# Design review: a nanobody against the thioesterase YigI

The starting design was a 115-residue nanobody with no reliably predicted position on its target, the medium/long-chain acyl-CoA thioesterase YigI from Pseudomonadota. All structures and binding outcomes here were computed rather than measured.

Target sequence: MSQTPLSPSLLEPPSGLQTHLGFELTEWSRDHARVELDFAPHLHNRQGLLHGGIHALMLDTAMGYAGCYTGDPERKQDALTLSLTVNYIGQLQGKRIIATAKRTGGGRRTYFAEATVTDETGAIAASATGVFRYRSGPLTA

Starting nanobody: QLQLVESGGGLVQAGGSMRLSCAASRNILAYVVGWHRQAPGKQRELVAKIFVENTKYADSVKGRFTISRDNTKNTVYLQMNSLKVEDTAVYYCAARFWRGSDYYWGQGTQVTVSS

Co-folded model of the target and the binder:
Amino acid sequence: MSQTPLSPSLLEPPSGLQTHLGFELTEWSRDHARVELDFAPHLHNRQGLLHGGIHALMLDTAMGYAGCYTGDPERKQDALTLSLTVNYIGQLQGKRIIATAKRTGGGRRTYFAEATVTDETGAIAASATGVFRYRSGPLTA
Amino acid sequence: QLQLVESGGGLVQAGGSMRLSCAASRNILAYVVGWHRQAPGKQRELVAKIFVENTKYADSVKGRFTISRDNTKNTVYLQMNSLKVEDTAVYYCAARFWRGSDYYWGQGTQVTVSS
């Protein structure tokens, strides 16, 4: 049984980390989300490449949004990541880091998603699959 | 954390038009954003709200007011047409994260409709 999440990111709008790093949700529709971030030197690892943790964070965030779209401001939906598998494929060539995700399947309790990290040139840096568990929040309409 | 700044208010004659802007300090695509108003001596009331492409309006403004958004500018607009003296109020922008319950409020902008 999963633990009750107590982190601020699960009880409040965008996490402090998302806010601090500045990545933004730019597309959001049924089973789909896109999150973007401008490339900056502080996001590099020691070899001057985008840190692997930043790829994973953006992939996870995008897949979380992709499964939680309701289109209805009165219906709230949240989810917890159960697993995240990331394949690091290549290097970004541009200045804009883009994570694009889709919900690929699931039911009332669990959903599956896929996502990729690309840039504005079309270069592919990473891909991922994830498994997510829907949370029951307050009784929803 | 999220800051909202309203602008565009002022004095307008009945029958006129006015557009309010609510500029957000960050991307608000995942927020429910609404305009509320408070006339002197009255409770604050919802005027219109927008979530992604879903819009809803108070009955008193349907057909006259239009809420819209420009995500590239992190801004939500309220276009107010066919204004009535009864529309005189301080107009506030408010936003909450779509799955959250806490609202962020702007400082308000005065709209005064003269007869």
């Amino acid at each position: 049984m999963s633990q009750t999440p107590l982190s601020p990111s699960l009880l409040e709008p965008p996490s402090g980390l998302q806010t601090h790093l500045g990545f933004e949700l730019t597309e959001w529709s049924r089973d789909h989300a896109r999150v973007e971030l401008d490339f900056a030197p502080h996001l590099h690892n020691r070899q001057g490449l985008l840190h692997g943790g930043i790829h994973a964070l953006m992939l996870d965030t995008a897949m979380g949004y992709a499964g939680c779209y309701t289109g209805d401001p009165e219906r709230k939906q949240d989810a917890l990541t159960l697993s995240l598998t990331v394949n690091y494929i290549g290097q970004l060539q541009g200045k804009r880091i883009i994570a694009t995700a889709k919900r690929t399947g699931g039911g009332r309790r669990t959903y599956f998603a896929e996502a990729t990290v690309t840039d504005e040139t079309g270069a592919i840096a990473a891909s991922a699959t994830g498994v997510f568990r829907y949370r029951s929040g307050p009784l929803t309409a | 954390q999220l800051q909202l700044v309203e602008s565009g208010g002022g004095l307008v004659q009945a029958g006129g038009s006015m557009r309010l802007s609510c500029a957000a300090s960050r991307n608000i695509l995942a927020y429910v954003v609404g305009w509320h108003r408070q006339a002197p001596g009255k409770q604050r009331e919802l005027v219109a709200k927008i979530f992604v492409e879903n819009t809803k309006y108070a009955d008193s403004v349907k057909g006259r007011f239009t809420i819209s958004r420009d995500n590239t500018k992190n801004t939500v607009y309220l276009q107010m047409n066919s204004l009535k003296v009864e529309d005189t109020a301080v107009y506030y922008c408010a936003a909450r994260f779509w799955r959250g319950s806490d609202y962020y409020w702007g400082q308000g902008t005065q709209v005064t409709v003269s007869s």

Residues are numbered sequentially along each chain, not by an antibody scheme. Each variant was built on and compared with the current lead, initially the starting design.

## Variant 1: F51Y

With F51Y, the nanobody ranked below the current lead in predicted binding. The edit added a hydroxyl to an aromatic ring in CDR2. Neither version had a dependable pose, so contacts could not explain the loss.

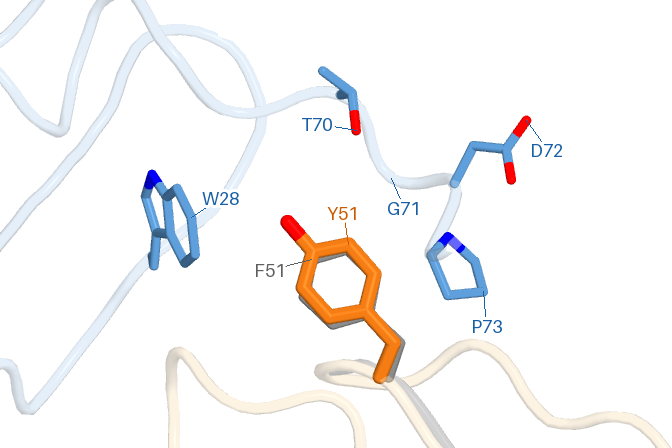
F51Y with target W28 and T70 to P73, showing the old side chain in gray, the new one in orange and target residues in blue. Dashes in these pictures mark polar contacts in a single prediction; the description keeps to bonds found in a majority of the models.

## Variant 2: R26Q/N27D

Against R26Q/N27D, the current lead was predicted to remain the better binder. These edits made CDR1 more negative by removing a positive charge and adding an acid. The binding position stayed uncertain.

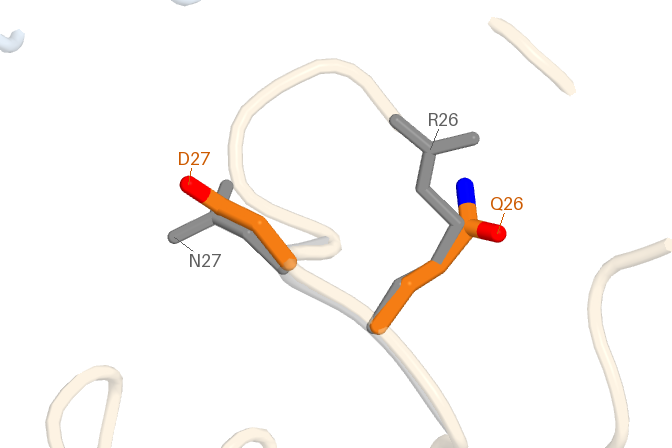
R26Q/N27D, with the old binder laid onto the new pose and no target residue near enough to draw.

## Variant 3: Y31F

As a result of Y31F, predicted affinity was neither gained nor lost. Without the hydroxyl, this CDR1 ring rested against target P14, whereas the starting tyrosine could not be placed reliably. The contact brought no clear advantage, and the edit was not kept.

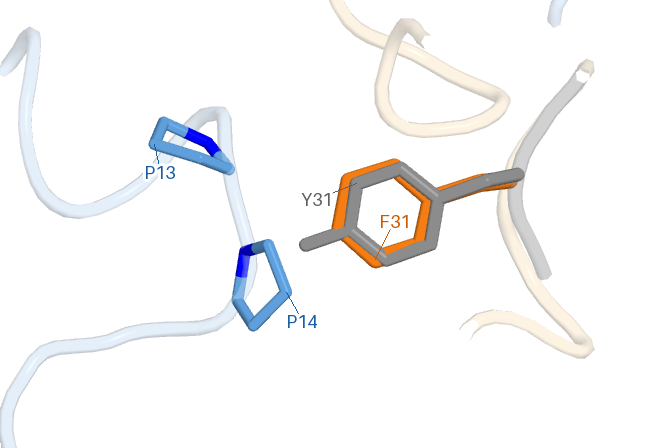
Y31F beside target P13 and P14.

## Variant 4: A30Y/W98H

In the A30Y/W98H variant, the modelled interaction was weakened. CDR1 gained a bulky ring, while CDR3 traded an indole for a smaller, more polar imidazole. No trustworthy pose emerged to suggest which change mattered.

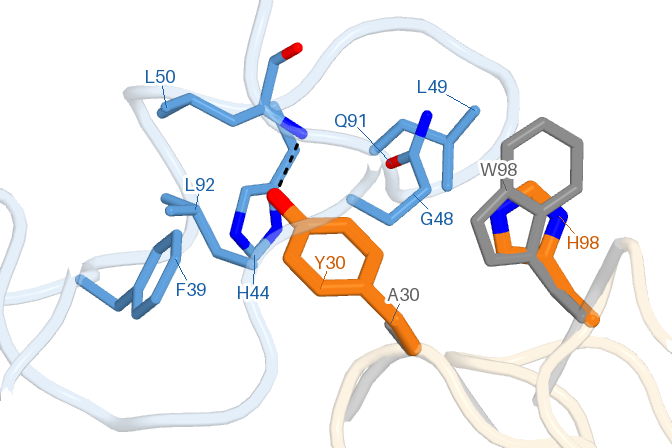
A30Y/W98H with target F39, H44, L49, L50 and L92, the old binder laid onto the new pose.

## Variant 5: F51R/S101D

With F51R/S101D, the nanobody fell below the current lead in expected binding. A positive charge replaced a hydrophobic ring in CDR2, and a negative charge entered CDR3. The complex remained poorly defined, and this variant alone could not separate the two effects.

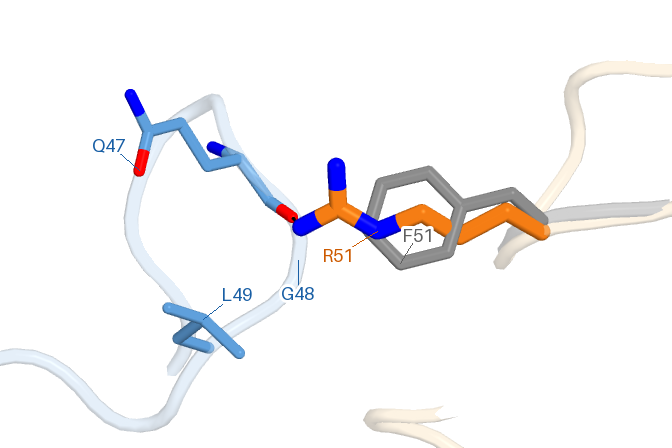
F51R with target Q47, G48 and L49, the old binder laid onto the new pose.

## Variant 6: L29F/F97Y

L29F/F97Y left the current lead as the better predicted binder. A branched CDR1 side chain became aromatic, and a CDR3 ring gained a hydroxyl. Neither residue had contacts firm enough to interpret.

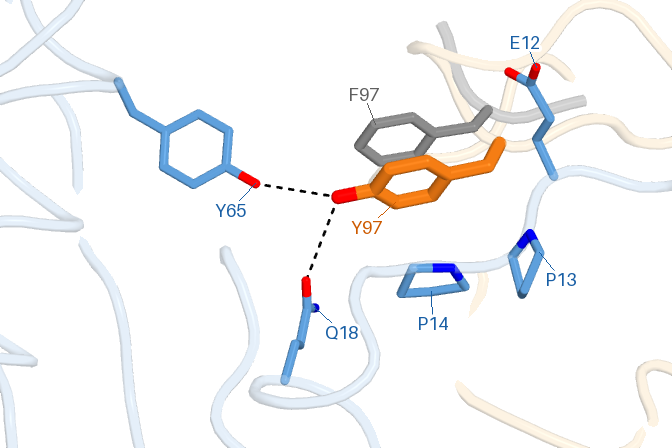
F97Y among target E12, P13, P14, Q18 and Y65.

## Variant 7: A30W

As a result of A30W, computed affinity was lost. This was the second weaker variant with a large ring at this CDR1 position. Limited room was a possible reason, although the uncertain pose could not confirm it.

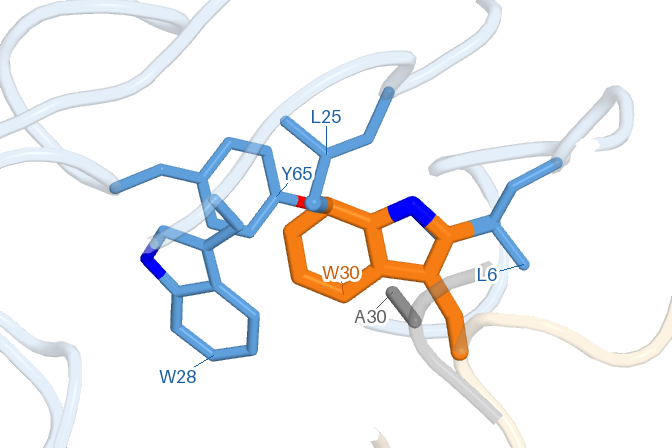
A30W with target L6, L25, W28 and Y65.

## Variant 8: A30P/N54D

In the A30P/N54D variant, the predicted interaction was weaker. Proline restricted the CDR1 backbone and removed its amide hydrogen, while aspartate added a charge to CDR2. The nanobody again lacked a settled position, leaving the cause open.

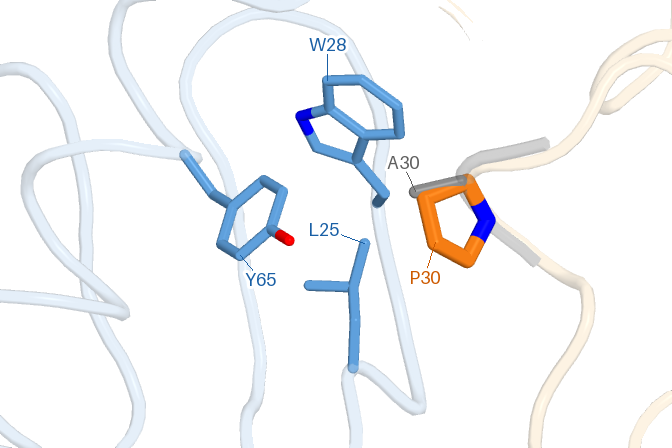
A30P with target L25, W28 and Y65.

## Variant 9: L29W/G100Q

With L29W/G100Q, predicted binding ranked below that of the current lead. Both edits added bulk, and replacing glycine probably reduced the flexibility of CDR3. There was no dependable interface from which to assign the loss.

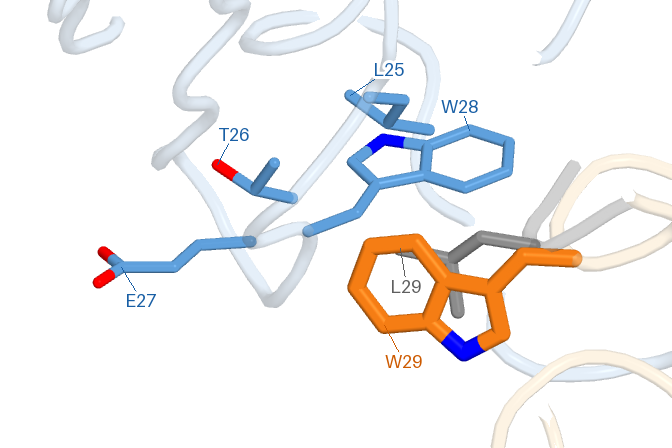
L29W beside target L25, T26, E27 and W28.

## Variant 10: F97L/W98H

Compared with F97L/W98H, the current lead was expected to bind better. Two neighbouring CDR3 aromatics became smaller, one of them also more polar. Lost hydrophobic surface may have mattered, but no reliable contacts supported that reading.

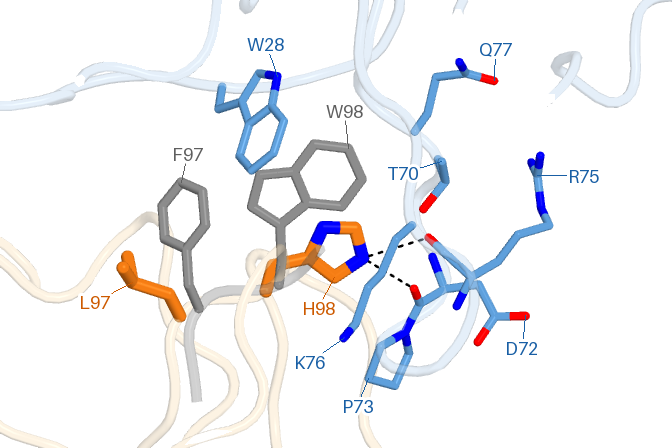
F97L/W98H with target W28, P73, K76 and Q77.

## Variant 11: S101D

As a result of S101D, predicted affinity was gained, and this variant became the current lead. Where the serine had no assignable partner, the CDR3 aspartate formed a salt bridge with K76 in a target loop. That charge pair plausibly helped fix the nanobody in one orientation.

Variant 5 had carried the same aspartate yet ranked below the start, which pointed to F51R as the harmful edit there.

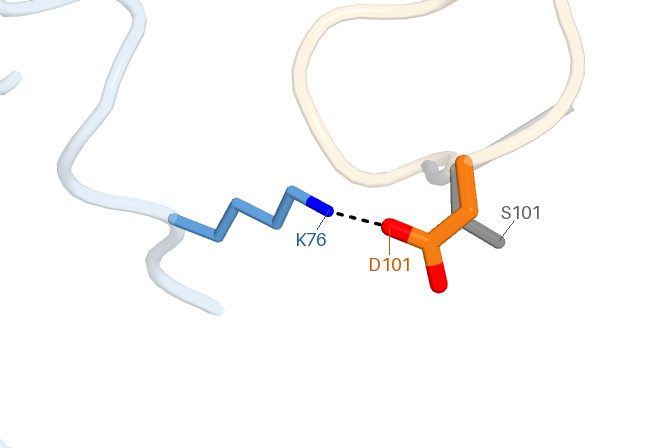
S101D with target K76.

## Variant 12: V32A/R96A

In the V32A/R96A variant, the modelled interaction was greatly weakened. In the current lead, V32 of CDR1 lay against target P73, and R96 of CDR3 hydrogen-bonded to that proline's backbone, despite sitting near the like charge of target K76.

With both cut back to alanine, the nanobody could no longer be placed reliably. The hold on target P73 therefore seemed important, though the paired edit did not reveal each residue's share.

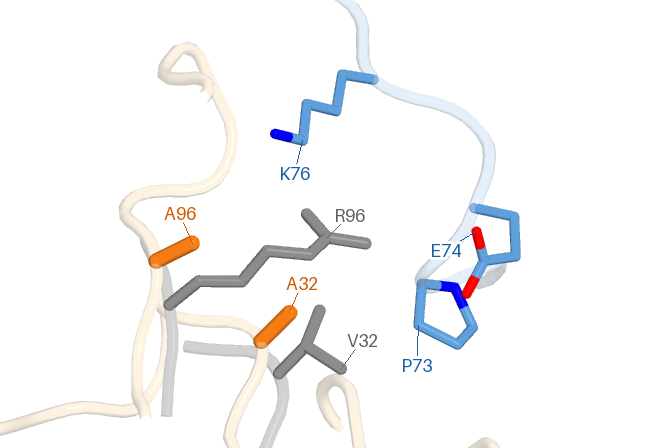
V32A/R96A with target P73, E74 and K76.

## Variant 13: W98F/R99T

With W98F/R99T, the nanobody ranked far above the current lead in predicted binding and replaced it. In CDR3, W98 had contacted target W28, C68, K76 and Q77. F98 kept the first two partners and exchanged the polar pair for target L11 and Y65. T99 still touched target D78, but without the salt bridge R99 had made.

Elsewhere, binder R26 and Y31 gained packing against target P14, and binder F97 reached target L11. The smaller, wholly nonpolar ring may have fitted this hydrophobic patch better and let neighbouring residues settle. Neither edit was tested alone, so the credit belonged to the pair.

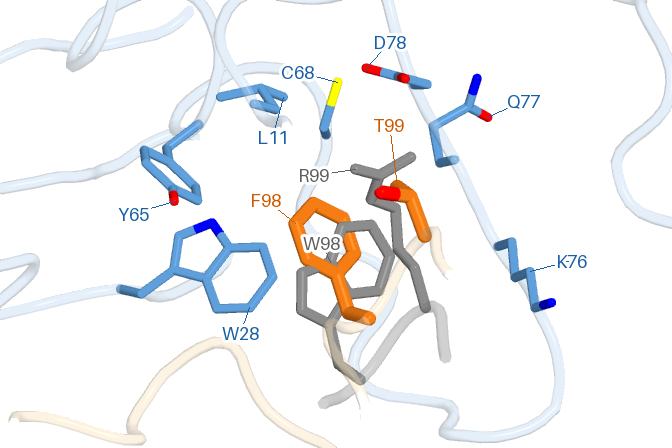
W98F/R99T with target L11, W28, Y65, C68, K76, Q77 and D78.

## Variant 14: R96K

R96K left the current lead as the stronger predicted binder. Lysine kept the positive charge but lost the hydrogen bond to the backbone of target P73 and only grazed target K76. Binder F98 also lost contact with target Y65. Arginine's reach and its guanidinium donors apparently mattered more than charge alone.

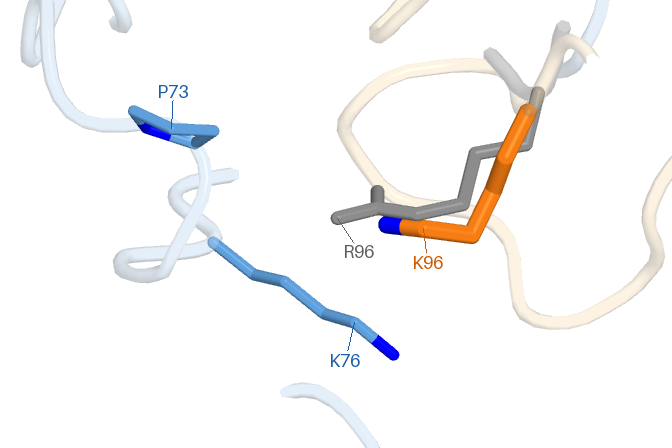
R96K with target P73 and K76.

## Variant 15: R96V/T99G

As a result of R96V/T99G, predicted affinity fell sharply. Valine could not supply the hydrogen bond to target P73 and found no lasting partner. Glycine gave up the packing against target D78 and merely brushed target P73 and K76.

Binder A30, F97 and F98 all lost contact with target Y65, suggesting a disturbance well beyond the edited sites. The result fitted the other losses on replacing R96, although a looser CDR3 backbone could also have contributed.

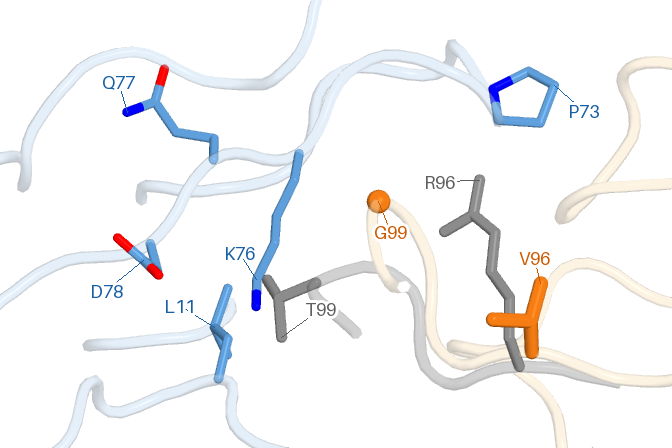
R96V/T99G with target L11, P73, K76, Q77 and D78.

## Variant 16: F51L/G100K

In the F51L/G100K variant, the computed interaction was strengthened, making it the current lead. F51 had spread across target W28, G71, D72 and P73, whereas leucine touched only the proline. In CDR3, the backbone hydrogen bond from G100 to target K76 gave way to packing between K100 and target P13.

Other CDR2 contacts shifted too. Binder K49 gained packing against target E74, and binder N54 moved its hydrogen bond from the target's G71 backbone to target Y69 while settling against that glycine.

A compact nonpolar residue at binder position 51 may suit this target loop, consistent with the poorer results for tyrosine and arginine. The new lysine contact could equally have produced the gain.

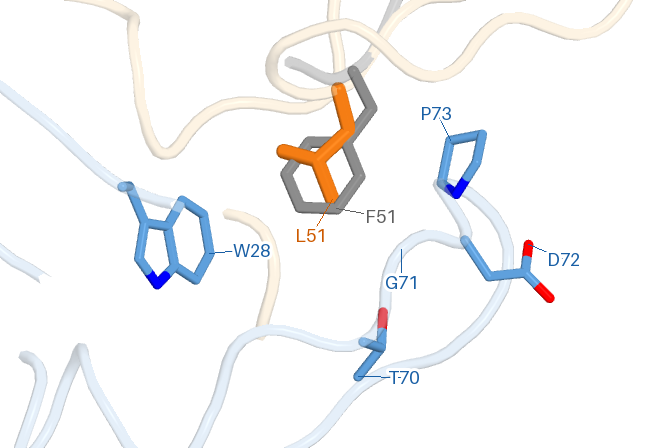
F51L with target W28 and T70 to P73.

## Variant 17: V52L

With V52L, the nanobody ranked below the current lead in predicted binding. Both side chains lay against target W28 and Y69, so the longer one found no new partner. Binder K49 gained contact with target P73, while binder R26 lost its hydrogen bond to target T19. The extra bulk in CDR2 may have nudged the nanobody, but the local contacts did not explain the loss.

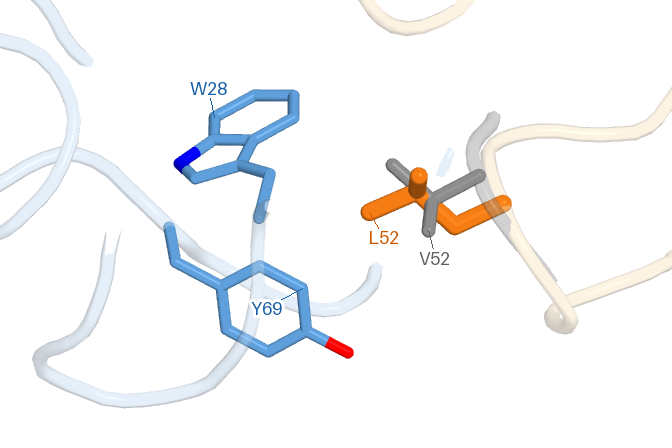
V52L with target W28 and Y69.

## The final design

The best design was variant 16, carrying F51L/W98F/R99T/G100K/S101D. It ranked far above the start in predicted binding and had a confidently modelled interface.

Final nanobody: QLQLVESGGGLVQAGGSMRLSCAASRNILAYVVGWHRQAPGKQRELVAKILVENTKYADSVKGRFTISRDNTKNTVYLQMNSLKVEDTAVYYCAARFFTKDDYYWGQGTQVTVSS

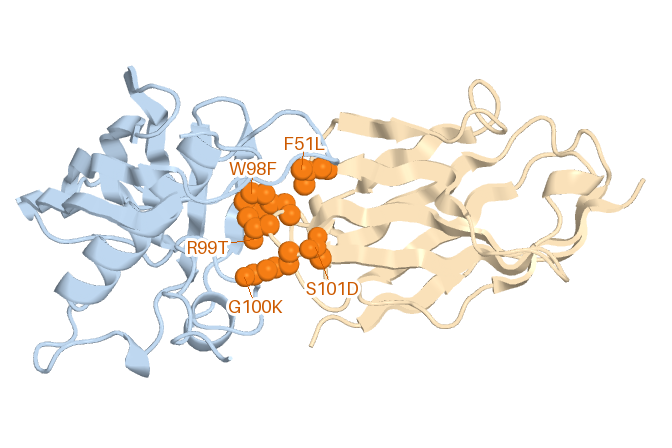
The final complex, with the target in pale blue, the binder in pale orange and side chains that differ from the start as orange spheres.

## What YigI wants from a binder

The predictions favored a binder that gripped the target loop from G71 to D78. The clearest evidence was for aspartate at binder position 101, paired with target K76, and arginine at 96, bonded to the backbone of target P73. Binder V32, L51 and K56 surrounded that proline, while binder K49 formed a salt bridge with target E74 and binder T99 met target D78.

On the hydrophobic patch of target L11, W28, Y65, C68 and Y69, the favored binder residues were phenylalanine at 98, valine at 52 and alanine at 30. Binder R26, Y31, F97 and K100 covered the target loop from L11 to P14, and binder N27 and L29 lay along the target strand from L25 to W28. Support for binder F98 with T99, and L51 with K100, came only as pairs.

The predictions disfavored replacing binder R96, even with lysine, and placing tyrosine or arginine at 51, tryptophan at 30 or leucine at 52. Overall, they favored well-placed polar anchors and modestly sized nonpolar side chains over added hydrophobic bulk.